# A minibinder against a uracil-DNA glycosylase-like protein

## The starting design and how it sits

The starting design is an 85-residue minibinder that lays two helices against its target, a uracil-DNA glycosylase-like domain-containing protein from Bacteroidota.

Target sequence: MSDFETKRKKWLEEVAEGCHKLAITDKDNPDFYVFQSKSDFESPELLIIGANPGSFVKYIDSNPYKEKGYRDKNNLGYDSNQYIENENNPKWKINKPILKMFTEIDARKALENSVIMNAVYFNTAKITDLKKYRNGKDMIDFCTDKTREFIYEILKPKNILFLGIDAPKWMKVKFDRQTDTVLETDDKLFLIQSKQIESINHFLIYHPSMNQKFNSGKNLELKRNYFNEYFKK

Starting binder sequence: SKPKILTPEQMIEEYEDIVKTFRIKFRADSSHLRDLLKKYKASGGKDEEAAGYILETLENLVDVVQDFRDEMKEFRDDVKESLKQ

Modelled complex:
């Protein structure tokens, strides 16, 4: 096995065990999953990362073998790109603006081959809902530490797209509105912030599922033109 | 959950982060609401799609304010515990 494969396998085992131990401490604790894509290749062109998965399911209800850990340790989530798989699913809100921004061949290929995950793996409607659980702080701390390890020490993507302003905080990436804003609305709200740290380009957009102003019309077209041009080979 | 112990430098950093997050989220949703209200007015109150997004955006603004309140309350508790040291 390559160094990447060895590190990834160990990482998956540690996350599966750590999240299981956190989830099983209370019968009401949420389920978890990590990836919404394949993750078994090094240095993808694009990593897409949000704050946490949004659908609540209790862990005890979704894992019938709960005494031994999470049932699928190979990818801890989906094994195909869920943004692409759900392109025609009208109930998915998050992927629609993303699909519309990455439309020319090189940008679309970057999206199709992207790794997609969240900073925190536990399923709640929003990350602040985790504070309601007795061990919610431990869940956040564990997940964010493991996510930073995976991204910067194991996966090493060429580009990172943050969905919403909370996700960079968990990765300890700070954007400065004055120096990092590369695209704005007419009324001076950012559309894209961009920052290079050590050879990795980091991008921030407002979360695509909640704010129609930024995810339709002229503003969406501006973001589309930017990313299609950026990824052009 | 148990309060954190913050240094004075960390208190400033945490306060500024809480305020910055709120300003960004509130301004984004407020700008969106203003645009929607103008569109709704221009239609003579007939644009049902805009009306739906107005309600959704108002709910988002309520959530932004509630999240800010919750974070500031947690910061207050952290500061109280830190000042005992």
């Amino acid at each position: 096995m390559s160094d990447f494969e060895t590190k990834r396998k160990k990482w998956l085992e540690e996350v599966a065990e750590g999240c299981h131990k956190l989830a099983i401490t209370d019968k009401d604790n949420p389920d978890f999953y990590v990836f919404q894509s394949k993750s078994d290749f090094e240095s993808p062109e694009l990593l897409i990362i949000g704050a946490n998965p949004g659908s609540f399911v209790k862990y005890i209800d979704s894992n019938p073998y709960k005494e031994k850990g999470y049932r699928d340790k190979n990818n801890l989530g989906y094994d195909s790109n869920q943004y692409i798989e759900n392109e025609n699913n009208p109930k998915w809100k998050i992927n629609k603006p993303i699909l519309k921004m990455f439309t020319e061949i090189d940008a679309r290929k970057a999206l199709e081959n992207s790794v997609i995950m969240n900073a925190v793996y536990f399923n709640t409607a929003k990350i602040t809902d985790l504070k309601k659980y007795r061990n919610g702080k431990d869940m956040i701390d564990f997940c964010t530490d493991k996510t930073r390890e995976f991204i910067y020490e194991i996966l090493k993507p060429k580009n990172i797209l943050f969905l919403g302003i909370d996700a960079p905080k968990w990765m300890k990436v700070k954007f400065d509105r004055q120096t990092d804003t590369v695209l704005e609305t007419d009324d001076k709200l950012f559309l894209i912030q961009s920052k290079q740290i050590e050879s990795i380009n980091h991008f921030l957009i407002y979360h695509p599922s909640m704010n129609q102003k930024f995810n339709s019309g002229k503003n969406l077209e501006l973001k589309r033109n930017y990313f299609n041009e950026y990824f052009k080979k | 959950s148990k309060p954190k112990i913050l240094t004075p430098e960390q208190m400033i950093e945490e306060y500024e982060d809480i305020v910055k997050t709120f300003r960004i989220k509130f301004r984004a949703d407020s700008s969106h609401l203003r645009d929607l209200l103008k569109k709704y007015k221009a239609s003579g109150g007939k644009d049902e799609e805009a009306a739906g997004y107005i309600l959704e955006t108002l709910e988002n603004l309520v959530d932004v304010v509630q999240d800010f309140r919750d974070e500031m309350k947690e910061f207050r508790d952290d500061v109280k515990e830190s000042l005992k040291q």

In the middle of binder helix 1, Thr21, Ile24, Lys25 and Ala28 cover a nonpolar patch formed by target Ile165, Tyr206 and Phe214, with polar contacts on either side. Helix 2 presents acidic side chains to target Lys126 and Lys131.

All structures and binding effects here are predicted by computation, and none is measured at the bench. Each variant makes one change to the parent, meaning the best design up to that point.

## Helix 1 beside target Met210 to Lys213

Problem: What does D29M, an acid-to-nonpolar change in helix 1, do?

Solution: Predicted affinity falls, and the parent stays. Binder Asp29 hydrogen-bonds to target Asn211, whereas methionine only rests against Asn211 and Met210. The added packing apparently does not repay the lost polar bond.

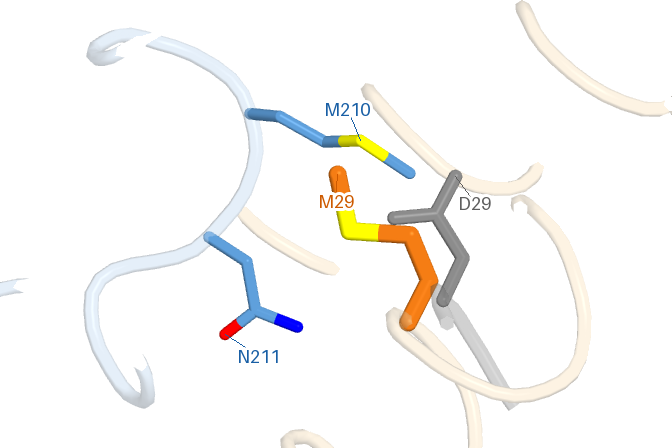
D29M beside target Met210 and Asn211, with the old side chain gray, the new one orange and target residues blue. In every panel, a dashed line is a polar contact in that particular model; the description keeps to bonds found in a majority of the models.

Problem: Farther along helix 1, how does D35Q fare?

Solution: It is a far poorer predicted binder and is dropped. Binder Asp35 forms a salt bridge with target Lys213, which neutral glutamine cannot do. The variant cannot be placed reliably on the target, so the importance of that charge pair is an inference.

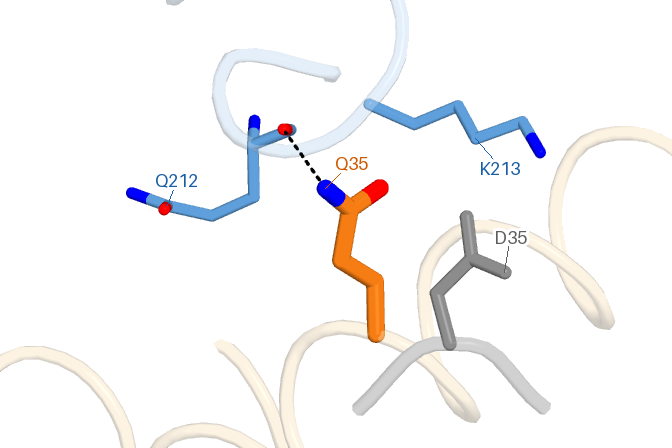
D35Q with target Gln212 and Lys213.

## Helix 2 opposite target Lys126

Problem: D67K reverses a charge on helix 2. What follows?

Solution: Predicted affinity falls sharply, so Asp67 stays. In the parent it forms a salt bridge with target Lys126, while the variant has no dependable bound arrangement. Repulsion between the new lysine and Lys126 is a plausible cause.

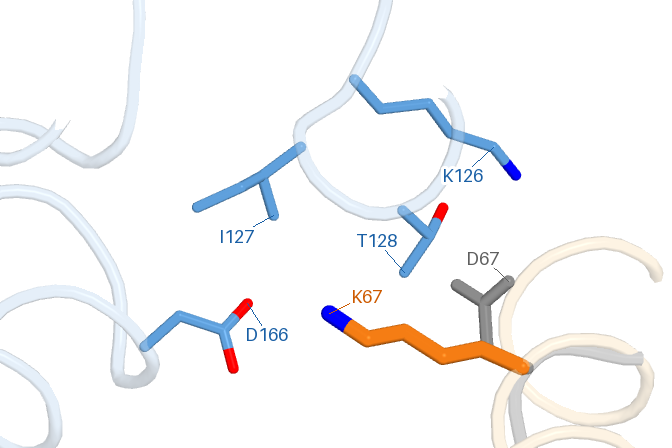
D67K laid onto the parent's pose, with target Lys126, Ile127, Thr128 and Asp166.

Problem: One turn earlier, what is the effect of D63E?

Solution: Predicted affinity is about the same, and the change is not kept. Glutamate is a methylene longer than the binder's aspartate but makes the same salt bridge with target Lys126. The flexible lysine probably accommodates either length.

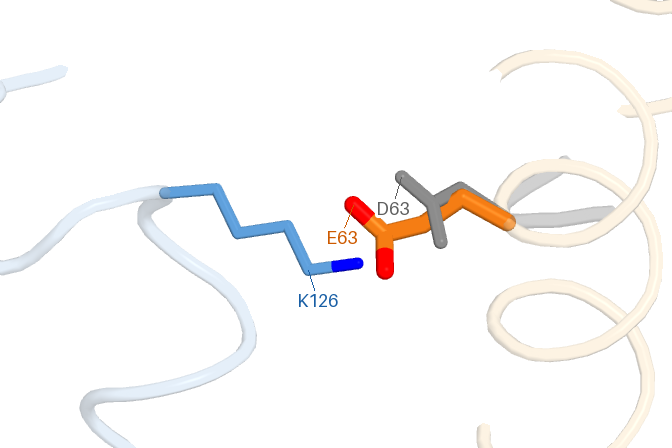
D63E with target Lys126.

## Along the face of helix 1

Problem: S31H puts a ring in place of a small side chain. How does it compare?

Solution: The variant is roughly level with the parent, which stays. Binder Ser31 hydrogen-bonds to target Asp187 and Lys213. Histidine keeps the Asp187 bond and lies against Asp187 and Leu189, but gives up Lys213, and binder Asp35 now sits near the like-charged Asp187. Gains and losses may cancel.

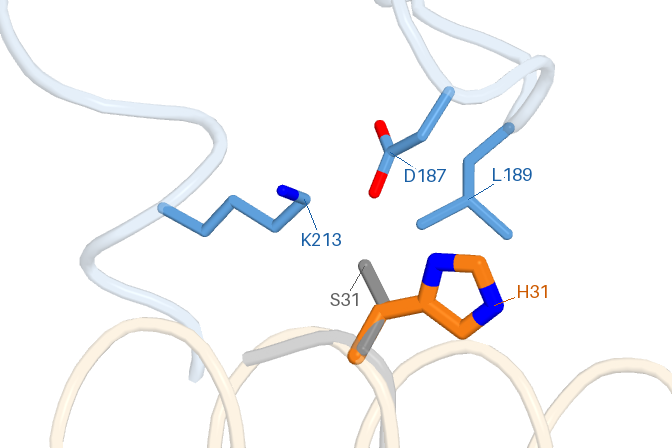
S31H with target Asp187, Leu189 and Lys213.

Problem: What does the charge reversal R27E do?

Solution: Predicted affinity hardly moves, and Arg27 is retained. This binder arginine sits near the positive target Arg177, hydrogen-bonds to the backbone of Asp187 and touches Leu189. Glutamate keeps only the Leu189 contact, and the bridge from binder Asp63 to target Lys126 also disappears. These losses may offset the relief from repulsion.

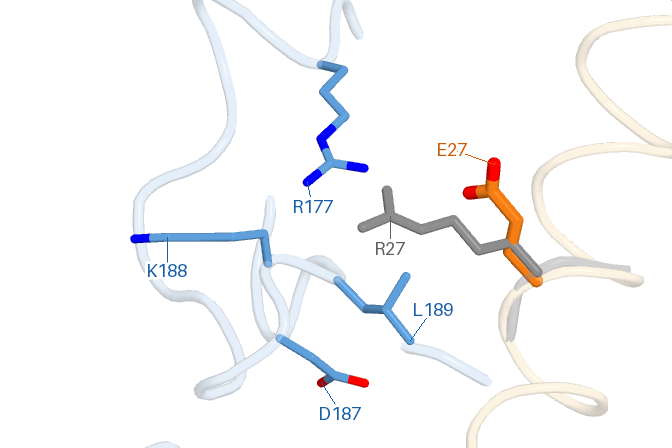
R27E with target Arg177, Asp187, Lys188 and Leu189.

Problem: Earlier in helix 1, what comes of D17H?

Solution: A much poorer predicted binder results, and it is set aside. Binder Asp17 forms a salt bridge with target Lys169. Histidine is bulkier and has no negative charge, and either difference could matter, since the modelled complex is too uncertain to interpret.

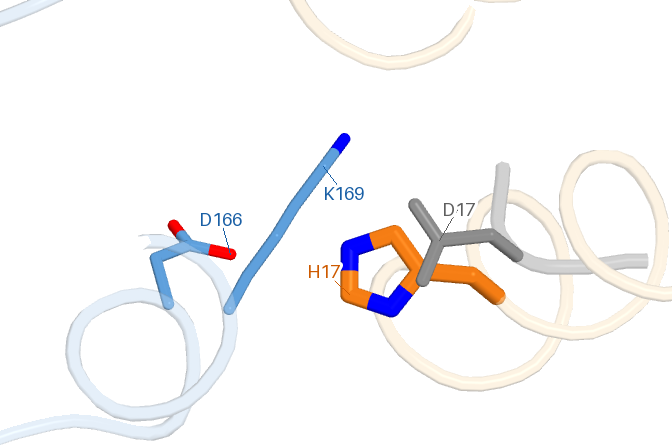
D17H with target Asp166 and Lys169.

Problem: A28G removes a methyl group from the middle of helix 1. Does it matter?

Solution: Predicted affinity is essentially unchanged, and the parent stands. Binder Ala28 nestles against target Tyr206 and Phe214. Glycine only grazes these rings, Leu189 and Asn211, and binder Arg27 loses its bond to the target Asp187 backbone. The contacts do not explain why this is tolerated.

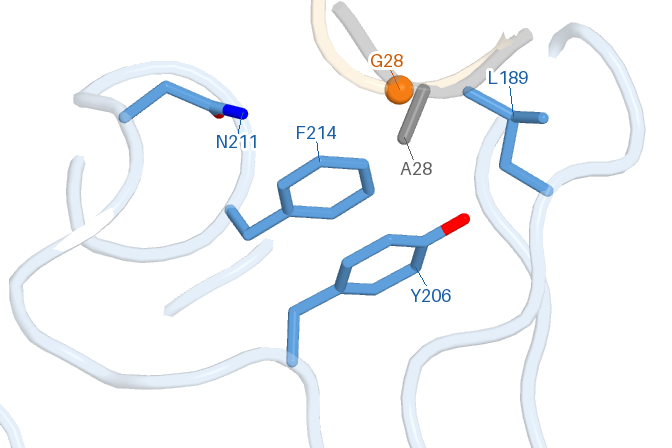
A28G with target Leu189, Tyr206, Asn211 and Phe214.

Problem: How does the design respond to K25F, an aromatic replacement in helix 1?

Solution: Predicted affinity falls steeply, and the change is discarded. Binder Lys25 both lies along target Ile165 and forms a salt bridge with Asp166. The variant's placement is unreliable, but the site seems to suit a flexible hydrocarbon stem with a positive tip better than a rigid, uncharged ring.

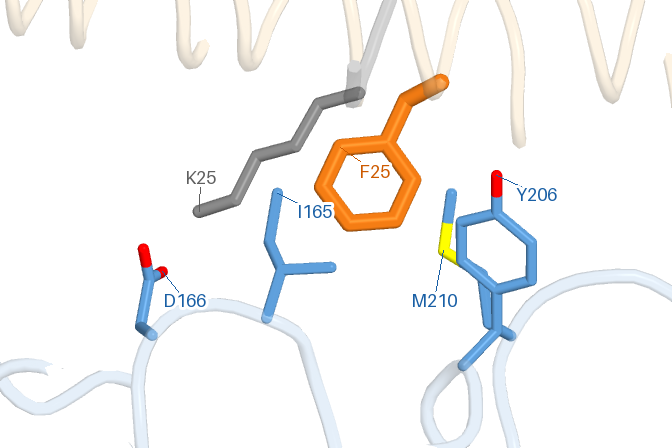
K25F with target Ile165, Asp166, Tyr206 and Met210.

Problem: H32N exchanges a ring for a small amide later in helix 1. What is the result?

Solution: This is a better predicted binder and becomes the parent. Like His32, binder Asn32 touches target Asn211 and Lys213 and hydrogen-bonds to the Lys213 backbone. In this model it lacks histidine's Asn211 hydrogen bond and Gln212 contact, while far away binder Lys4 gains contact with target Lys137. The smaller residue may fit more easily, though the local contacts show no clear reason for the gain.

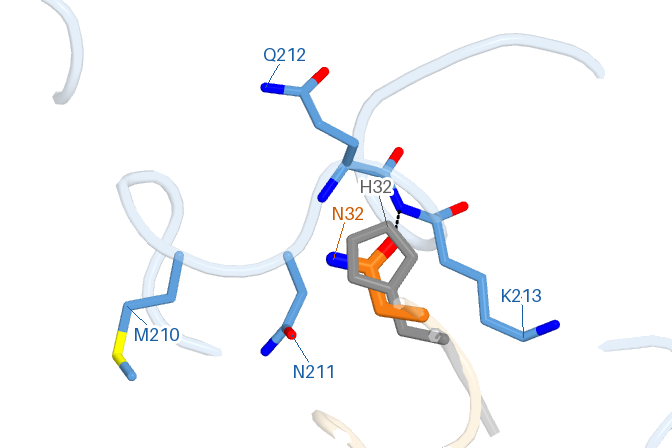
H32N with target Met210, Asn211, Gln212 and Lys213.

## The binder's N-terminal loop

Problem: With Asn32 in place, what does K4R in the loop before helix 1 do?

Solution: Predicted affinity rises, and the change is carried forward. Binder Lys4 leans on target Lys137, whereas Arg4 forms a salt bridge with target Asp141. Binder Ser1 also comes to rest on Lys137. Arginine's longer reach and broad charged group probably help secure the loop.

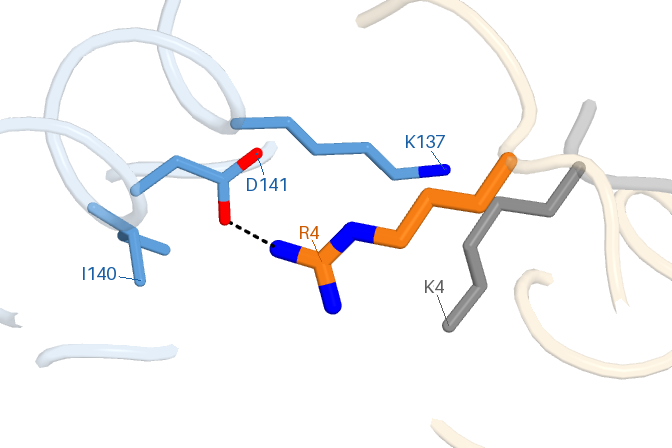
K4R with target Lys137, Ile140 and Asp141.

## Helix 2 along target Lys126 to Lys137

Problem: The parent now carries H32N and K4R. How does D67E compare?

Solution: Predicted affinity holds about steady, so Asp67 remains. In this parent it bridges to target Lys126 and hydrogen-bonds to Thr128. Glutamate makes neither bond, instead touching Thr128 and approaching the like-charged target Asp166. Since the bridge can go at little cost, D67K probably suffers more from adding a positive charge than from removing that pairing.

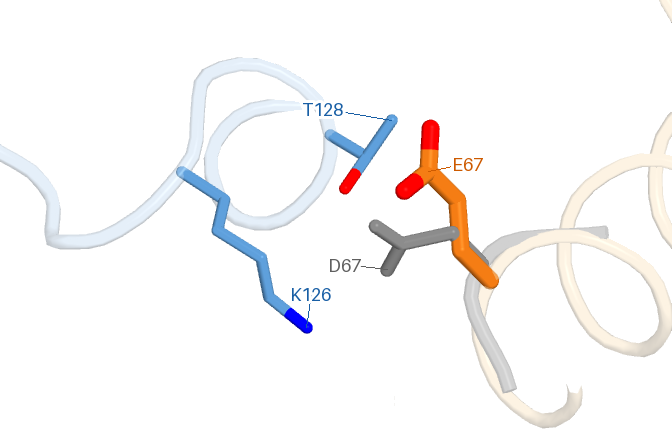
D67E with target Lys126 and Thr128.

Problem: One turn on, what happens when E71A trims a side chain to a methyl group?

Solution: The variant is a poorer predicted binder and is not kept. Binder Glu71 forms a salt bridge with target Lys131, while alanine makes no lasting contact. Distant interactions go too: the bridges from binder Arg4 and Glu13 to target Asp141 and Lys174, respectively, and binder Thr21's contact with target Ile165. Glu71 may therefore help seat the whole binder.

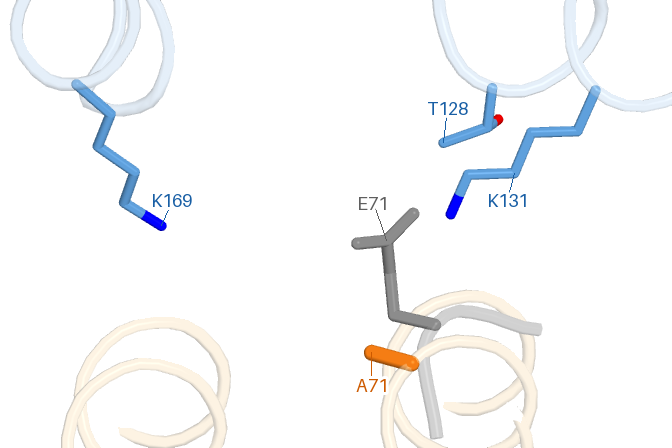
E71A with target Thr128, Lys131 and Lys169.

Problem: E74Y replaces a helix 2 acid with an aromatic residue. Where does that leave the design?

Solution: Predicted affinity rises, making this variant the parent. Binder Glu74 bridges to target Lys131 and Lys137, whereas tyrosine lies against Lys131. The binder's loop also changes its contacts: Ser1 hydrogen-bonds to the backbone of target Lys131, and the Lys2 backbone trades a bond with target Lys137 for one with the Arg134 backbone. Binder Asn32 loses its bond to the target Lys213 backbone. Ring packing and the new loop bonds together seem to outweigh the losses.

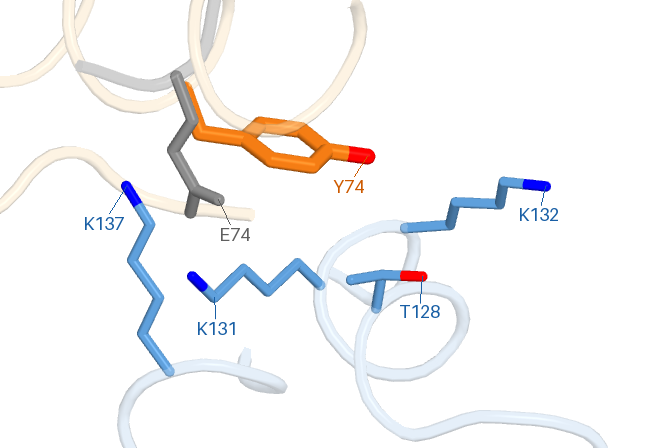
E74Y with target Thr128, Lys131, Lys132 and Lys137.

Problem: Toward the C-terminus of helix 2, what does D78V do?

Solution: Predicted affinity falls a long way, and the parent is kept. Binder Asp78 forms a salt bridge with target Lys137, but valine finds no stable partner. Binder Ser1 also loses its hydrogen bonds and packing with target Lys131, and a regained bridge from binder Asp17 to target Lys169 does not compensate. Asp78 plausibly steadies the region where the loop docks.

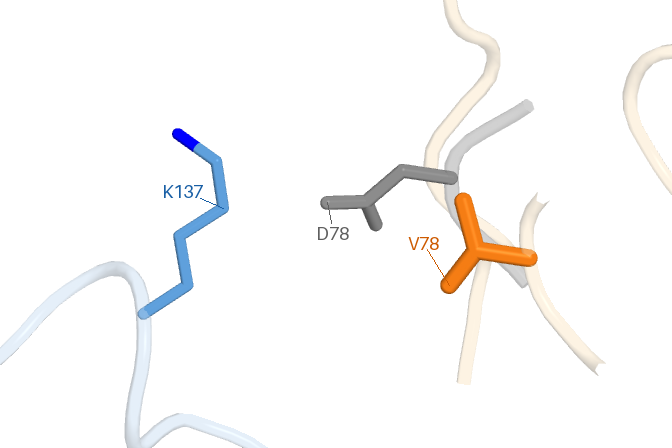
D78V with target Lys137.

## The whole interface

The best design combines H32N, K4R and E74Y. It is a far better predicted binder than the start, and its interface is modelled with confidence.

Final binder sequence: SKPRILTPEQMIEEYEDIVKTFRIKFRADSSNLRDLLKKYKASGGKDEEAAGYILETLENLVDVVQDFRDEMKYFRDDVKESLKQ

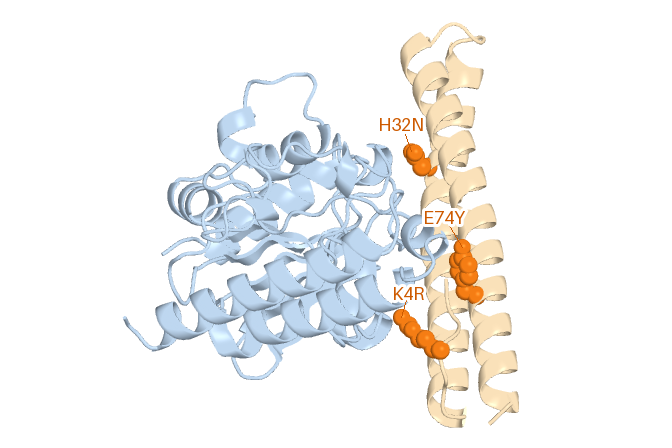
The final complex, with the target pale blue, the binder pale orange and the side chains changed by K4R, H32N and E74Y as orange spheres.

On helix 1, the predictions favor nonpolar cover for target Ile165, Tyr206 and Phe214, bordered by matching charges. Binder Thr21, Ile24 and Ala28 supply the cover, although the first two are untested and the last tolerates glycine. The favored charges are binder Asp17 near target Lys169, Lys25 opposite Asp166, and Asp35 opposite Lys213. Beside target Asn211, the short polar side chains of binder Asp29 and Asn32 are preferred.

On helix 2, the predictions favor acids at binder positions 71 and 78, facing target Lys131 and Lys137, with tyrosine between them at 74. In the loop, they favor arginine at position 4, reaching target Asp141.

Binder positions 27 and 31 tolerate the replacements tried, and 63 and 67 accept either acid. The predictions argue against a positive charge at 67, an aromatic ring in place of Lys25, and uncharged replacements for the acids at 17, 29, 35, 71 and 78.